A binder for the Thiothrix beta-lactamase-inhibitor-like PepSY-like domain-containing protein faces a chemical problem: the site mixes oily side chains with acidic and polar ones across helices, strands and loops. Covering nonpolar surface is generally favorable, but stripping water from a polar group is costly unless it finds a new partner.

Target sequence: MKQVLLATILLGALPTALAFDTACDPLIKASEAKLAQESWHSVTETKDEKIQAIKLKGEYFVEFDGKWQKAPMDMDQAEKAAIELIKSDTIKITDCKEENPETVDGVEMMVFSYSSEMLGSGIPKTTSKLYIGKEDGLPYKTLLDQEGSMNTIKYKDISPPKI

The starting design, an 80-residue minibinder: EIKGVEAIELKSDNIVVALFVDKDGKTSLQIFDINDPLSLAILMIVGVSFQPLEDGKRYLATYKDSKGKERRAELTEIVQ

This is the structural model for those sequences.
């Protein structure tokens, strides 16, 4: 009676509700908010590389090794496809948790941690912290695990890259 | 529109560079952090998959070129 009762009650909401209902929704909502933006400038820095991307006036550009070029694909369509892979558990998102809020450059942020893995790929599970602007719901910063990869995104004052 | 991937290399830990070919035969390079789920989604969409050879440092990449032929590359860390 004791353990069976606890498991039965919790099981009523466990499998389907836990996947994406409340805990992981902020990741999807932040991505959707970004998709609605006309422009952005994304910078990813690792210990060895700096990678940039720009969306401006319906065009997409990427930069690495000091050279800008047109992106080879529509980056918003790629992001929409990534959302569908997350929703289908092809990219599995787990351990979703709201962390203590932080202020970054004078902007209040909801800080959200999660783990990701692509099942069957063999790439190790990665833990990330996503910083979402509390007022606008936009993603501004992502820290990928302790290896020091950091992504930042700006939405204002975006200049066209020189190709 | 990407027709295929002609080459893929490991540039540094978990950073890959892929040479894409579009339907007009034009090439472009794009760089990916394979720990980023968006990067993995993009690579999957264009037909790239990975199998680890060492925990987090080396990979076997399987990809399709612009002729639809399956190709394989061992991705090793590039020492500078």
């Amino acid at each position: 009676m004791k353990q069976v009762l606890l498991a039965t009650i919790l099981l009523g909401a466990l499998p389907t509700a836990l996947a994406f209902d409340t805990a992981c929704d902020p990741l999807i909502k932040a991505s959707e908010a970004k998709l609605a933006q006309e422009s952005w400038h994304s910078v990813t820095e690792t210990k060895d590389e700096k990678i940039q991307a720009i969306k401006l006036k319906g065009e997409y550009f990427v930069e690495f090794d000091g050279k800008w070029q047109k992106a080879p694909m529509d980056m918003d369509q790629a992001e929409k496809a990534a959302i569908e892979l997350i929703k289908s558990d092809t990219i599995k998102i787990t351990d979703c948790k709201e962390e203590n809020p932080e202020t970054v450059d004078g902007v209040e942020m909801m800080v959200f941690s999660y783990s990701s893995e692509m099942l069957g790929s063999g790439i190790p599970k990665t833990t990330s912290k996503l910083y979402i602007g509390k007022e606008d719901g936009l993603p501004y910063k992502t820290l990928l695990d302790q290896e020091g990869s950091m992504n930042t995104i700006k939405y204002k004052d975006i200049s066209p890259p020189k190709i | 529109e990407i027709k295929g991937v002609e080459a893929i290399e490991l540039k540094s830990d978990n950073i890959v560079v892929a040479l894409f070919v579009d339907k007009d035969g034009k090439t472009s390079l794009q760089i990916f952090d394979i720990n980023d789920p968006l990067s993995l989604a993009i690579l999957m969409i264009v037909g790239v998959s990975f199998q680890p050879l060492e925990d987090g440092k080396r990979y076997l990449a399987t990809y399709k070129d612009s002729k639809g032929k399956e190709r394989r590359a061992e991705l090793t860390e590039i020492v500078q």

All structures and outcomes here are computed rather than measured, with each substitution's effect inferred from a predicted interface. Substitutions are always in the binder, and each variant is built on and compared with the working design, the best so far.

## Variant 1

Binder loop residue D13 has no steady contact, while helix residue L40 rests on target M118 and I123. Is D13N+L40K likely to make the binder stickier?

Result: No, likely far less sticky. N13 stays free and K40 keeps leucine's neighbors. A charge among oily groups may be costly, though neither substitution is isolated.

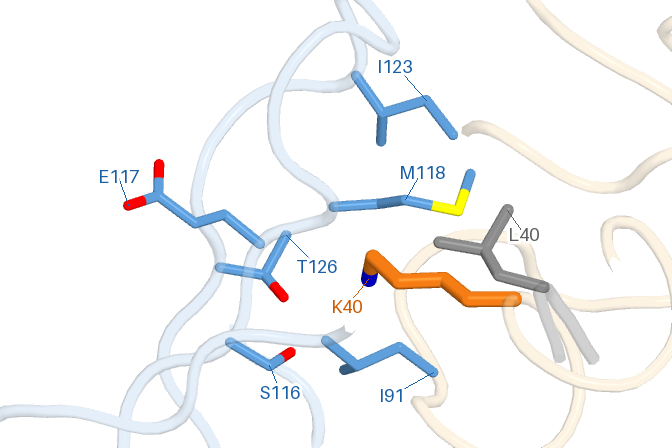
L40K, with the old side chain gray, the new one orange, and target residues including M118 and I123 blue. Dashes in these pictures mark polar contacts in a single prediction; the text goes by what most predictions agree on, which may be fewer bonds.

## Variant 2

Binder strand residue L29 touches target F64 and makes a backbone hydrogen bond to target Q69; loop residue N35 hydrogen-bonds to target T126. What happens to binding with L29P+N35F?

Result: Binding probably improves, and both substitutions enter the working design. P29 keeps leucine's contacts, while F35 covers target I123, P124, T126 and Q146. A stiffer backbone, broader packing or both could contribute.

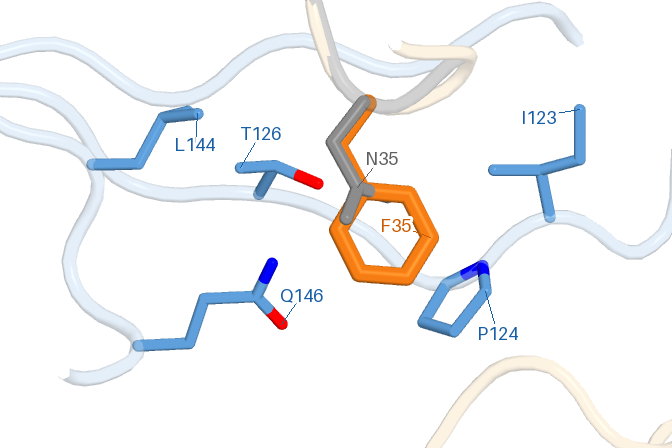
N35F with target I123, P124, T126 and Q146.

## Variant 3

In the binder's strands, F20 meets target P72, and F50 meets target S121 and I123. Is F20L+F50Y worse at binding than the working design?

Result: Yes, it is predicted to be far worse. L20 keeps its partner, but Y50 retains only target I123. Either lost bulk or the added hydroxyl might disturb the fit.

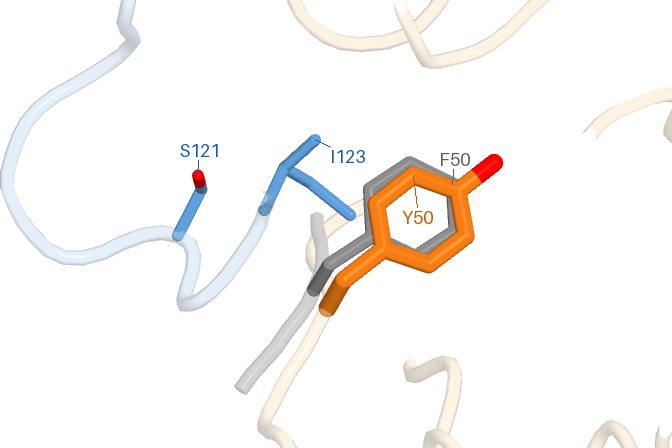
F50Y with target S121 and I123.

## Variant 4

Binder F35 spans the patch around target P124, and helix residue A41 faces target A82. Is F35L+A41S tolerated without loss of affinity?

Result: No, predicted affinity falls sharply. The binder shifts, L35 reaches only target P124, and S41 still faces target A82. Both reduced coverage and a hydroxyl against nonpolar surface are plausible costs.

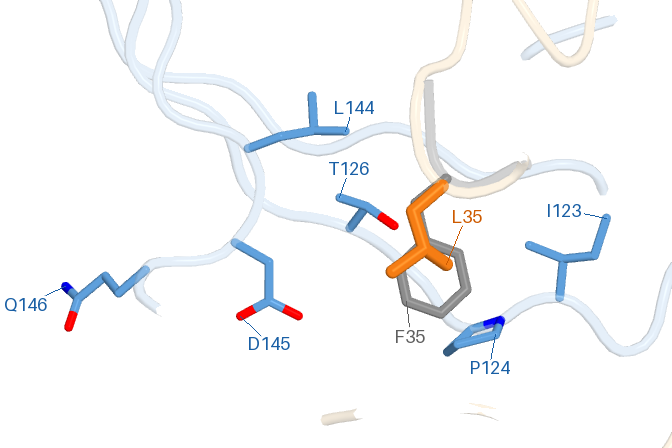
F35L with target I123, P124 and T126.

## Variant 5

Binder D13 has no regular partner on the target. In which direction does D13L push binding?

Result: Downward, in the prediction. L13 touches target E147, whose charged group is probably a poor match for leucine.

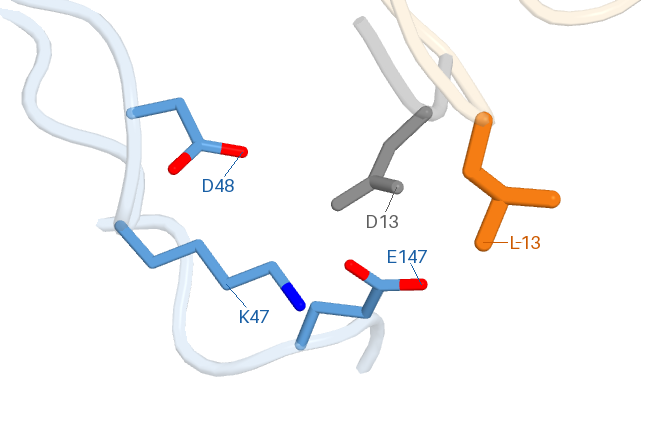
D13L with target K47, D48 and E147.

## Variant 6

The binder's terminal E1 grazes target M73 and D74, while strand residue Y59 lies against target G122 and I123. Is E1Q+Y59F likely to make the binder stickier?

Result: No, likely less sticky. Q1 has no steady contact, and F59 keeps tyrosine's partners. The contacts leave the loss largely unexplained.

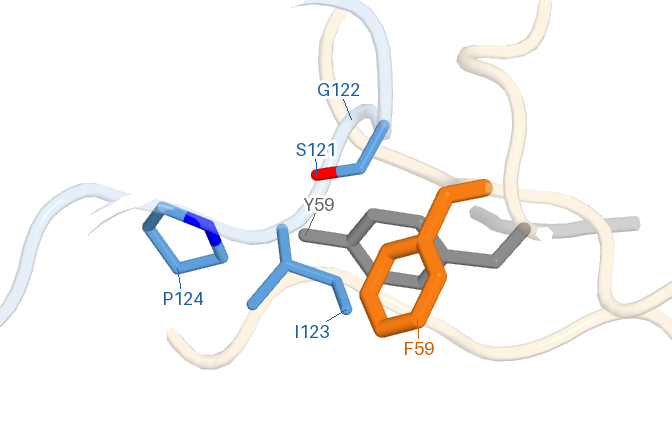
Y59F with target G122 and I123.

## Variant 7

Binder strand residue Q30 leans on target P72. What happens to binding with Q30F?

Result: It probably stays about level, so Q30 remains. F30 adds target V62, Q69 and A71, but losses elsewhere, including binder I34's contact with target I123, may offset this.

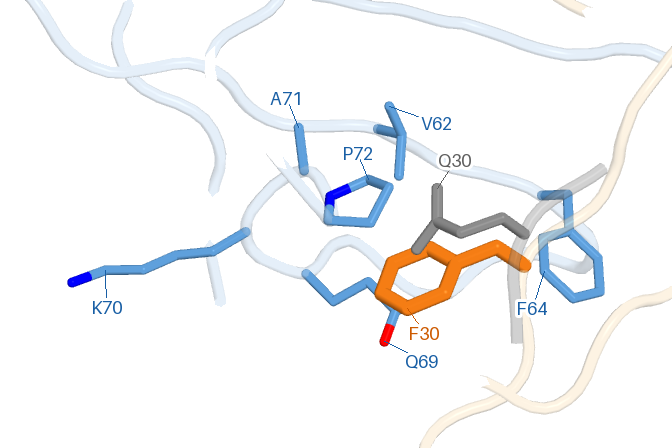
Q30F with target V62, Q69, A71 and P72.

## Variant 8

Binder P29 engages target F64 and Q69, and helix residue L38 touches target E79. Is P29L+L38P worse at binding than the working design?

Result: Yes, far worse by prediction, and the binder cannot be placed reliably. The starting design docks with L29, so proline disrupting the helix is a reasonable suspicion, though untested alone.

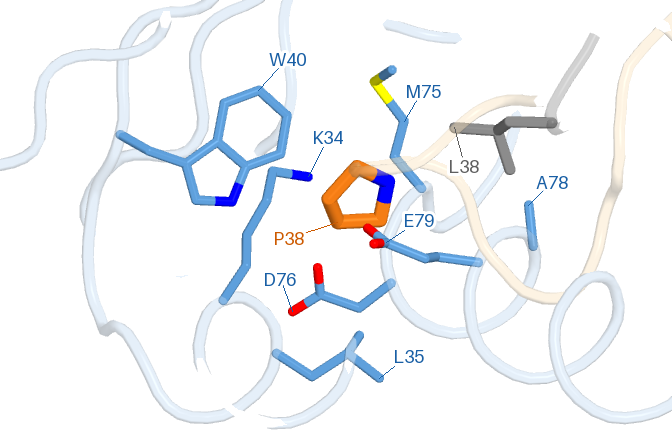
L38P, laid onto the earlier design's pose, with target A78 and E79.

## Variant 9

Binder loop residue N14 makes no lasting target contact. In which direction does N14Q push binding?

Result: Steeply downward, as modelled. Q14 reaches target T46, while binder P29 loses its hydrogen bond and binder I34 leaves target I123. The longer side chain may unsettle the wider fit.

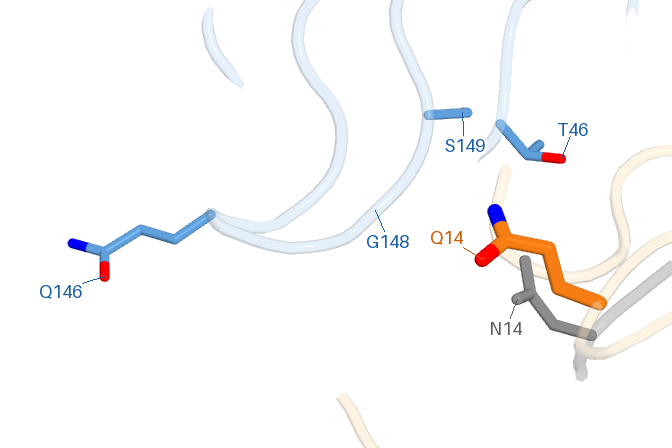
N14Q with target T46, Q146 and S149.

## Variant 10

Binder F50 sits against target S121 and I123. Is F50L tolerated without loss of affinity?

Result: No, much of the predicted affinity is lost. L50 only brushes target S121, suggesting that leucine lacks the reach to hold this loop.

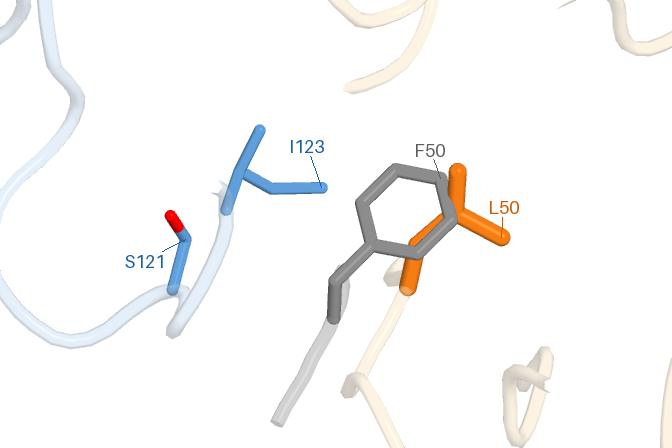
F50L with target S121 and I123.

## Variant 11

Binder loop residue I34 contacts target I123, and helix residue I45 contacts target A81. Is I34R+I45M likely to make the binder stickier?

Result: No, likely far less sticky, with no dependable docking arrangement. Arginine may bring charge to an oily contact, but methionine's share cannot be separated.

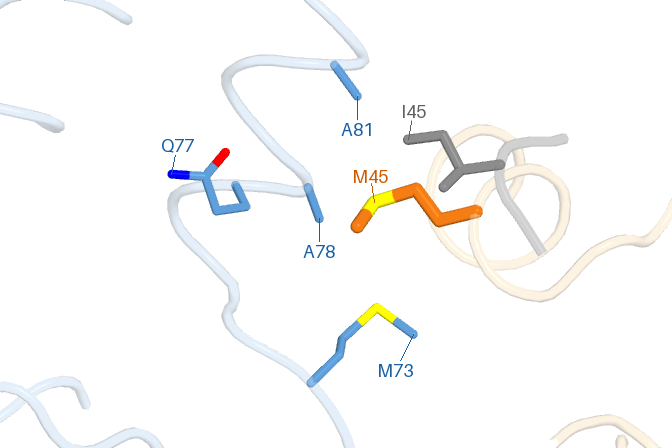
I45M with target M73, A78 and A81.

## Variant 12

Binder P29 rests on target F64, its backbone bonded to target Q69. What happens to binding with P29Y?

Result: It probably deteriorates. Y29 keeps both partners and hydrogen-bonds to the backbone of target K67. However, binder K11 loses its salt bridges to target E49 and D65, which may outweigh that gain.

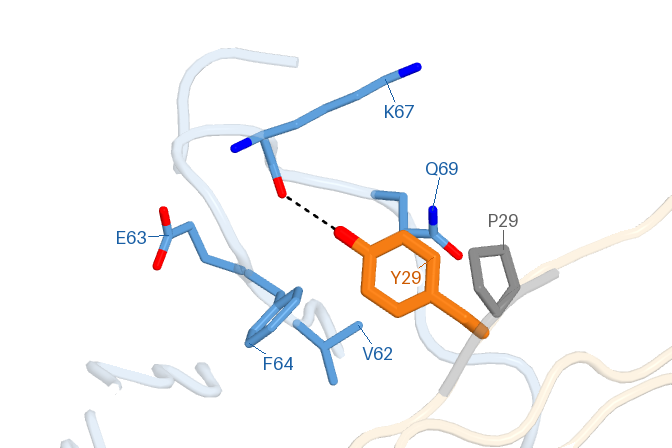
P29Y with target F64, K67 and Q69.

## Variant 13

Again binder P29 starts against target F64 and Q69. Is P29R worse at binding than the working design?

Result: Yes, it is predicted to be worse. R29 preserves both contacts, hinting that proline's advantage lies in restraining the backbone.

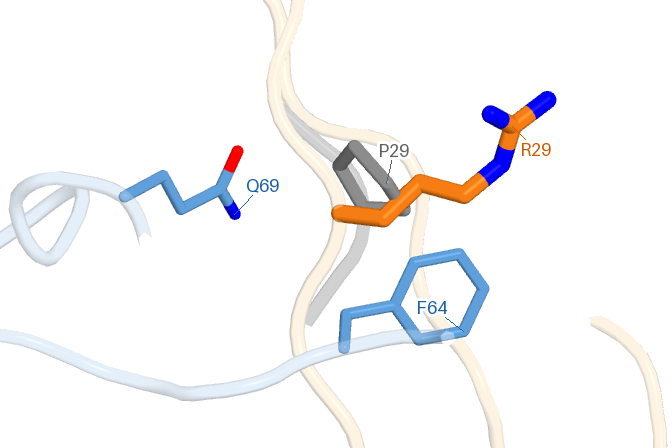
P29R with target F64 and Q69.

## Variant 14

Binder I2, in the opening loop, nestles against target P72. Is I2Y tolerated without loss of affinity?

Result: No, computed affinity drops greatly. Y2 merely skims that proline, and binder K11 loses its salt bridge to target E49. The larger ring may fit poorly here.

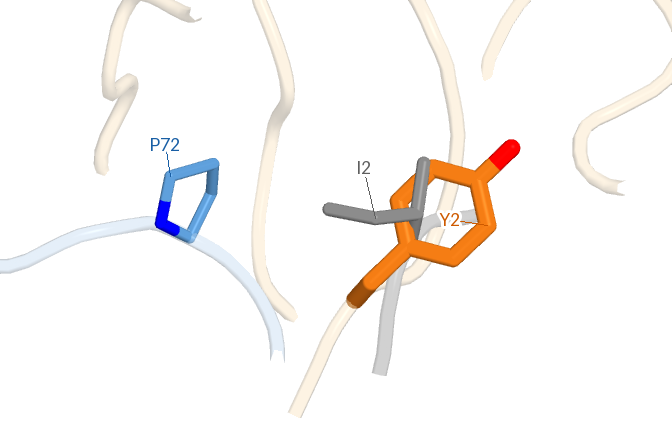
I2Y with target P72.

## Variant 15

Binder P29 meets target F64 and Q69, and its neighbor Q30 meets target P72. In which direction does P29N+Q30F push binding?

Result: Downward, by prediction. N29 keeps the backbone bond but leaves target F64, while F30 touches target V62 and P72. Since Q30F alone is roughly neutral, P29N is the likelier cause.

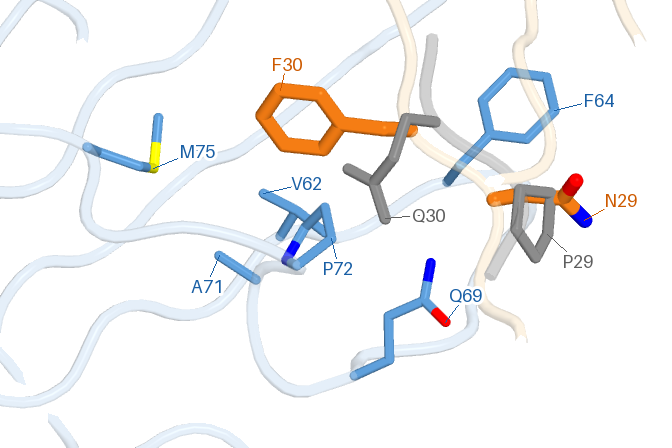
P29N+Q30F with target V62, F64, Q69 and P72.

## Variant 16

Binder I34 lies against target I123. Is I34L likely to make the binder stickier?

Result: Yes, likely stickier, and L34 joins the working design. It keeps the same partner, while binder N14 gains a hydrogen bond to target E147. Different branching may seat the loop better without sacrificing oily character.

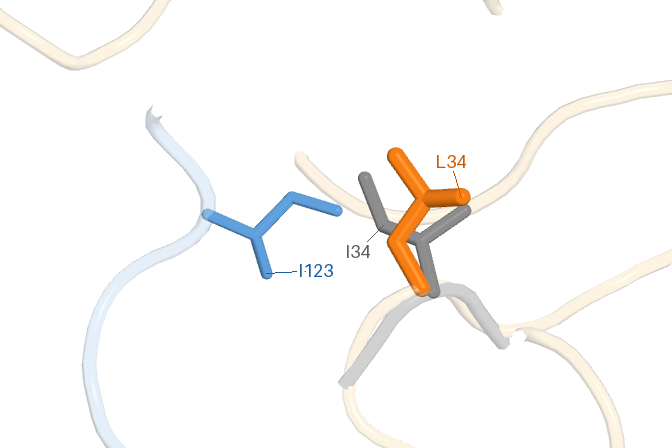
I34L with target I123.

## Variant 17

Binder Q30 now hydrogen-bonds to target Q69 and touches target P72; binder F35 covers target I123, P124, T126 and E147. What happens to binding with Q30F+F35N?

Result: It probably deteriorates. F30 touches target V62, Q69 and P72 without the hydrogen bond, and N35 contacts only target T126, bonding to it. Q30F's earlier neutrality points tentatively to lost packing at position 35.

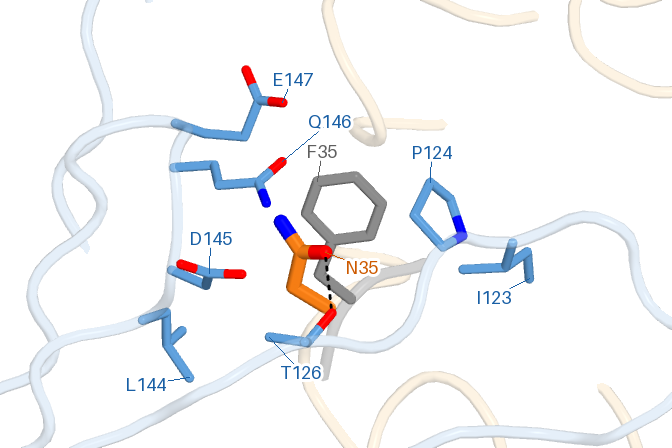
F35N with target I123, P124, T126 and E147.

## Variant 18

Binder F35 covers the patch around target P124, while helix residue P37 scarcely reaches target I91 and S116. Is F35N+P37Y worse at binding than the working design?

Result: No, it is predicted to be better, and both substitutions are kept. N35 hydrogen-bonds to target T126, and Y37 settles against target L27, I86 and Y114. This largely nonpolar patch may more than repay the ring lost at 35, although P37Y is not tested alone.

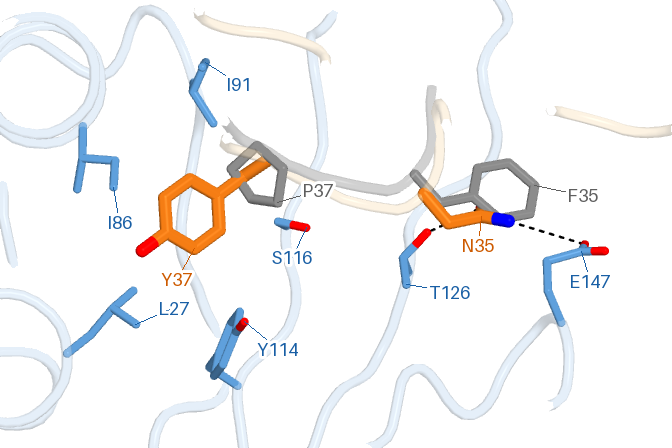
F35N+P37Y with target L27, I86, Y114 and T126.

## What the predictions favor

The best design is variant 18, which differs from the start by L29P+I34L+P37Y. It is predicted to bind far better than the start, with a confidently modelled interface.

Final sequence: EIKGVEAIELKSDNIVVALFVDKDGKTSPQIFDLNDYLSLAILMIVGVSFQPLEDGKRYLATYKDSKGKERRAELTEIVQ

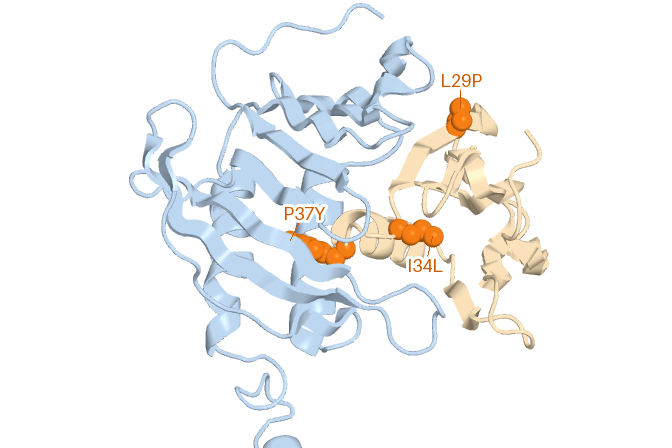
The final complex, with the target pale blue, the binder pale orange, and side chains that differ from the start as orange spheres.

The predictions favor a mostly nonpolar binder helix, with aromatic Y37 reaching target L27, I86 and Y114, and with L38, A41, I42, M44 and I45 lining the target's helical surface. The target loop from M118 to P124 suits aliphatic binder residues at 34 and 40, phenylalanine at 50 and probably tyrosine at 59. Position 35 can offer broad aromatic packing or, alongside Y37, an asparagine hydrogen bond.

Elsewhere on the binder, they favor proline at 29 against target F64, isoleucine at 2 against target P72, and lysine at 11 paired with target E49, with D13 and N14 left short and polar. They disfavor shrinking F50 or enlarging I2 and, less certainly because the evidence comes from paired substitutions, charges facing target I123 or proline at 38. Extra contacts seem worthwhile only when the surrounding fit survives.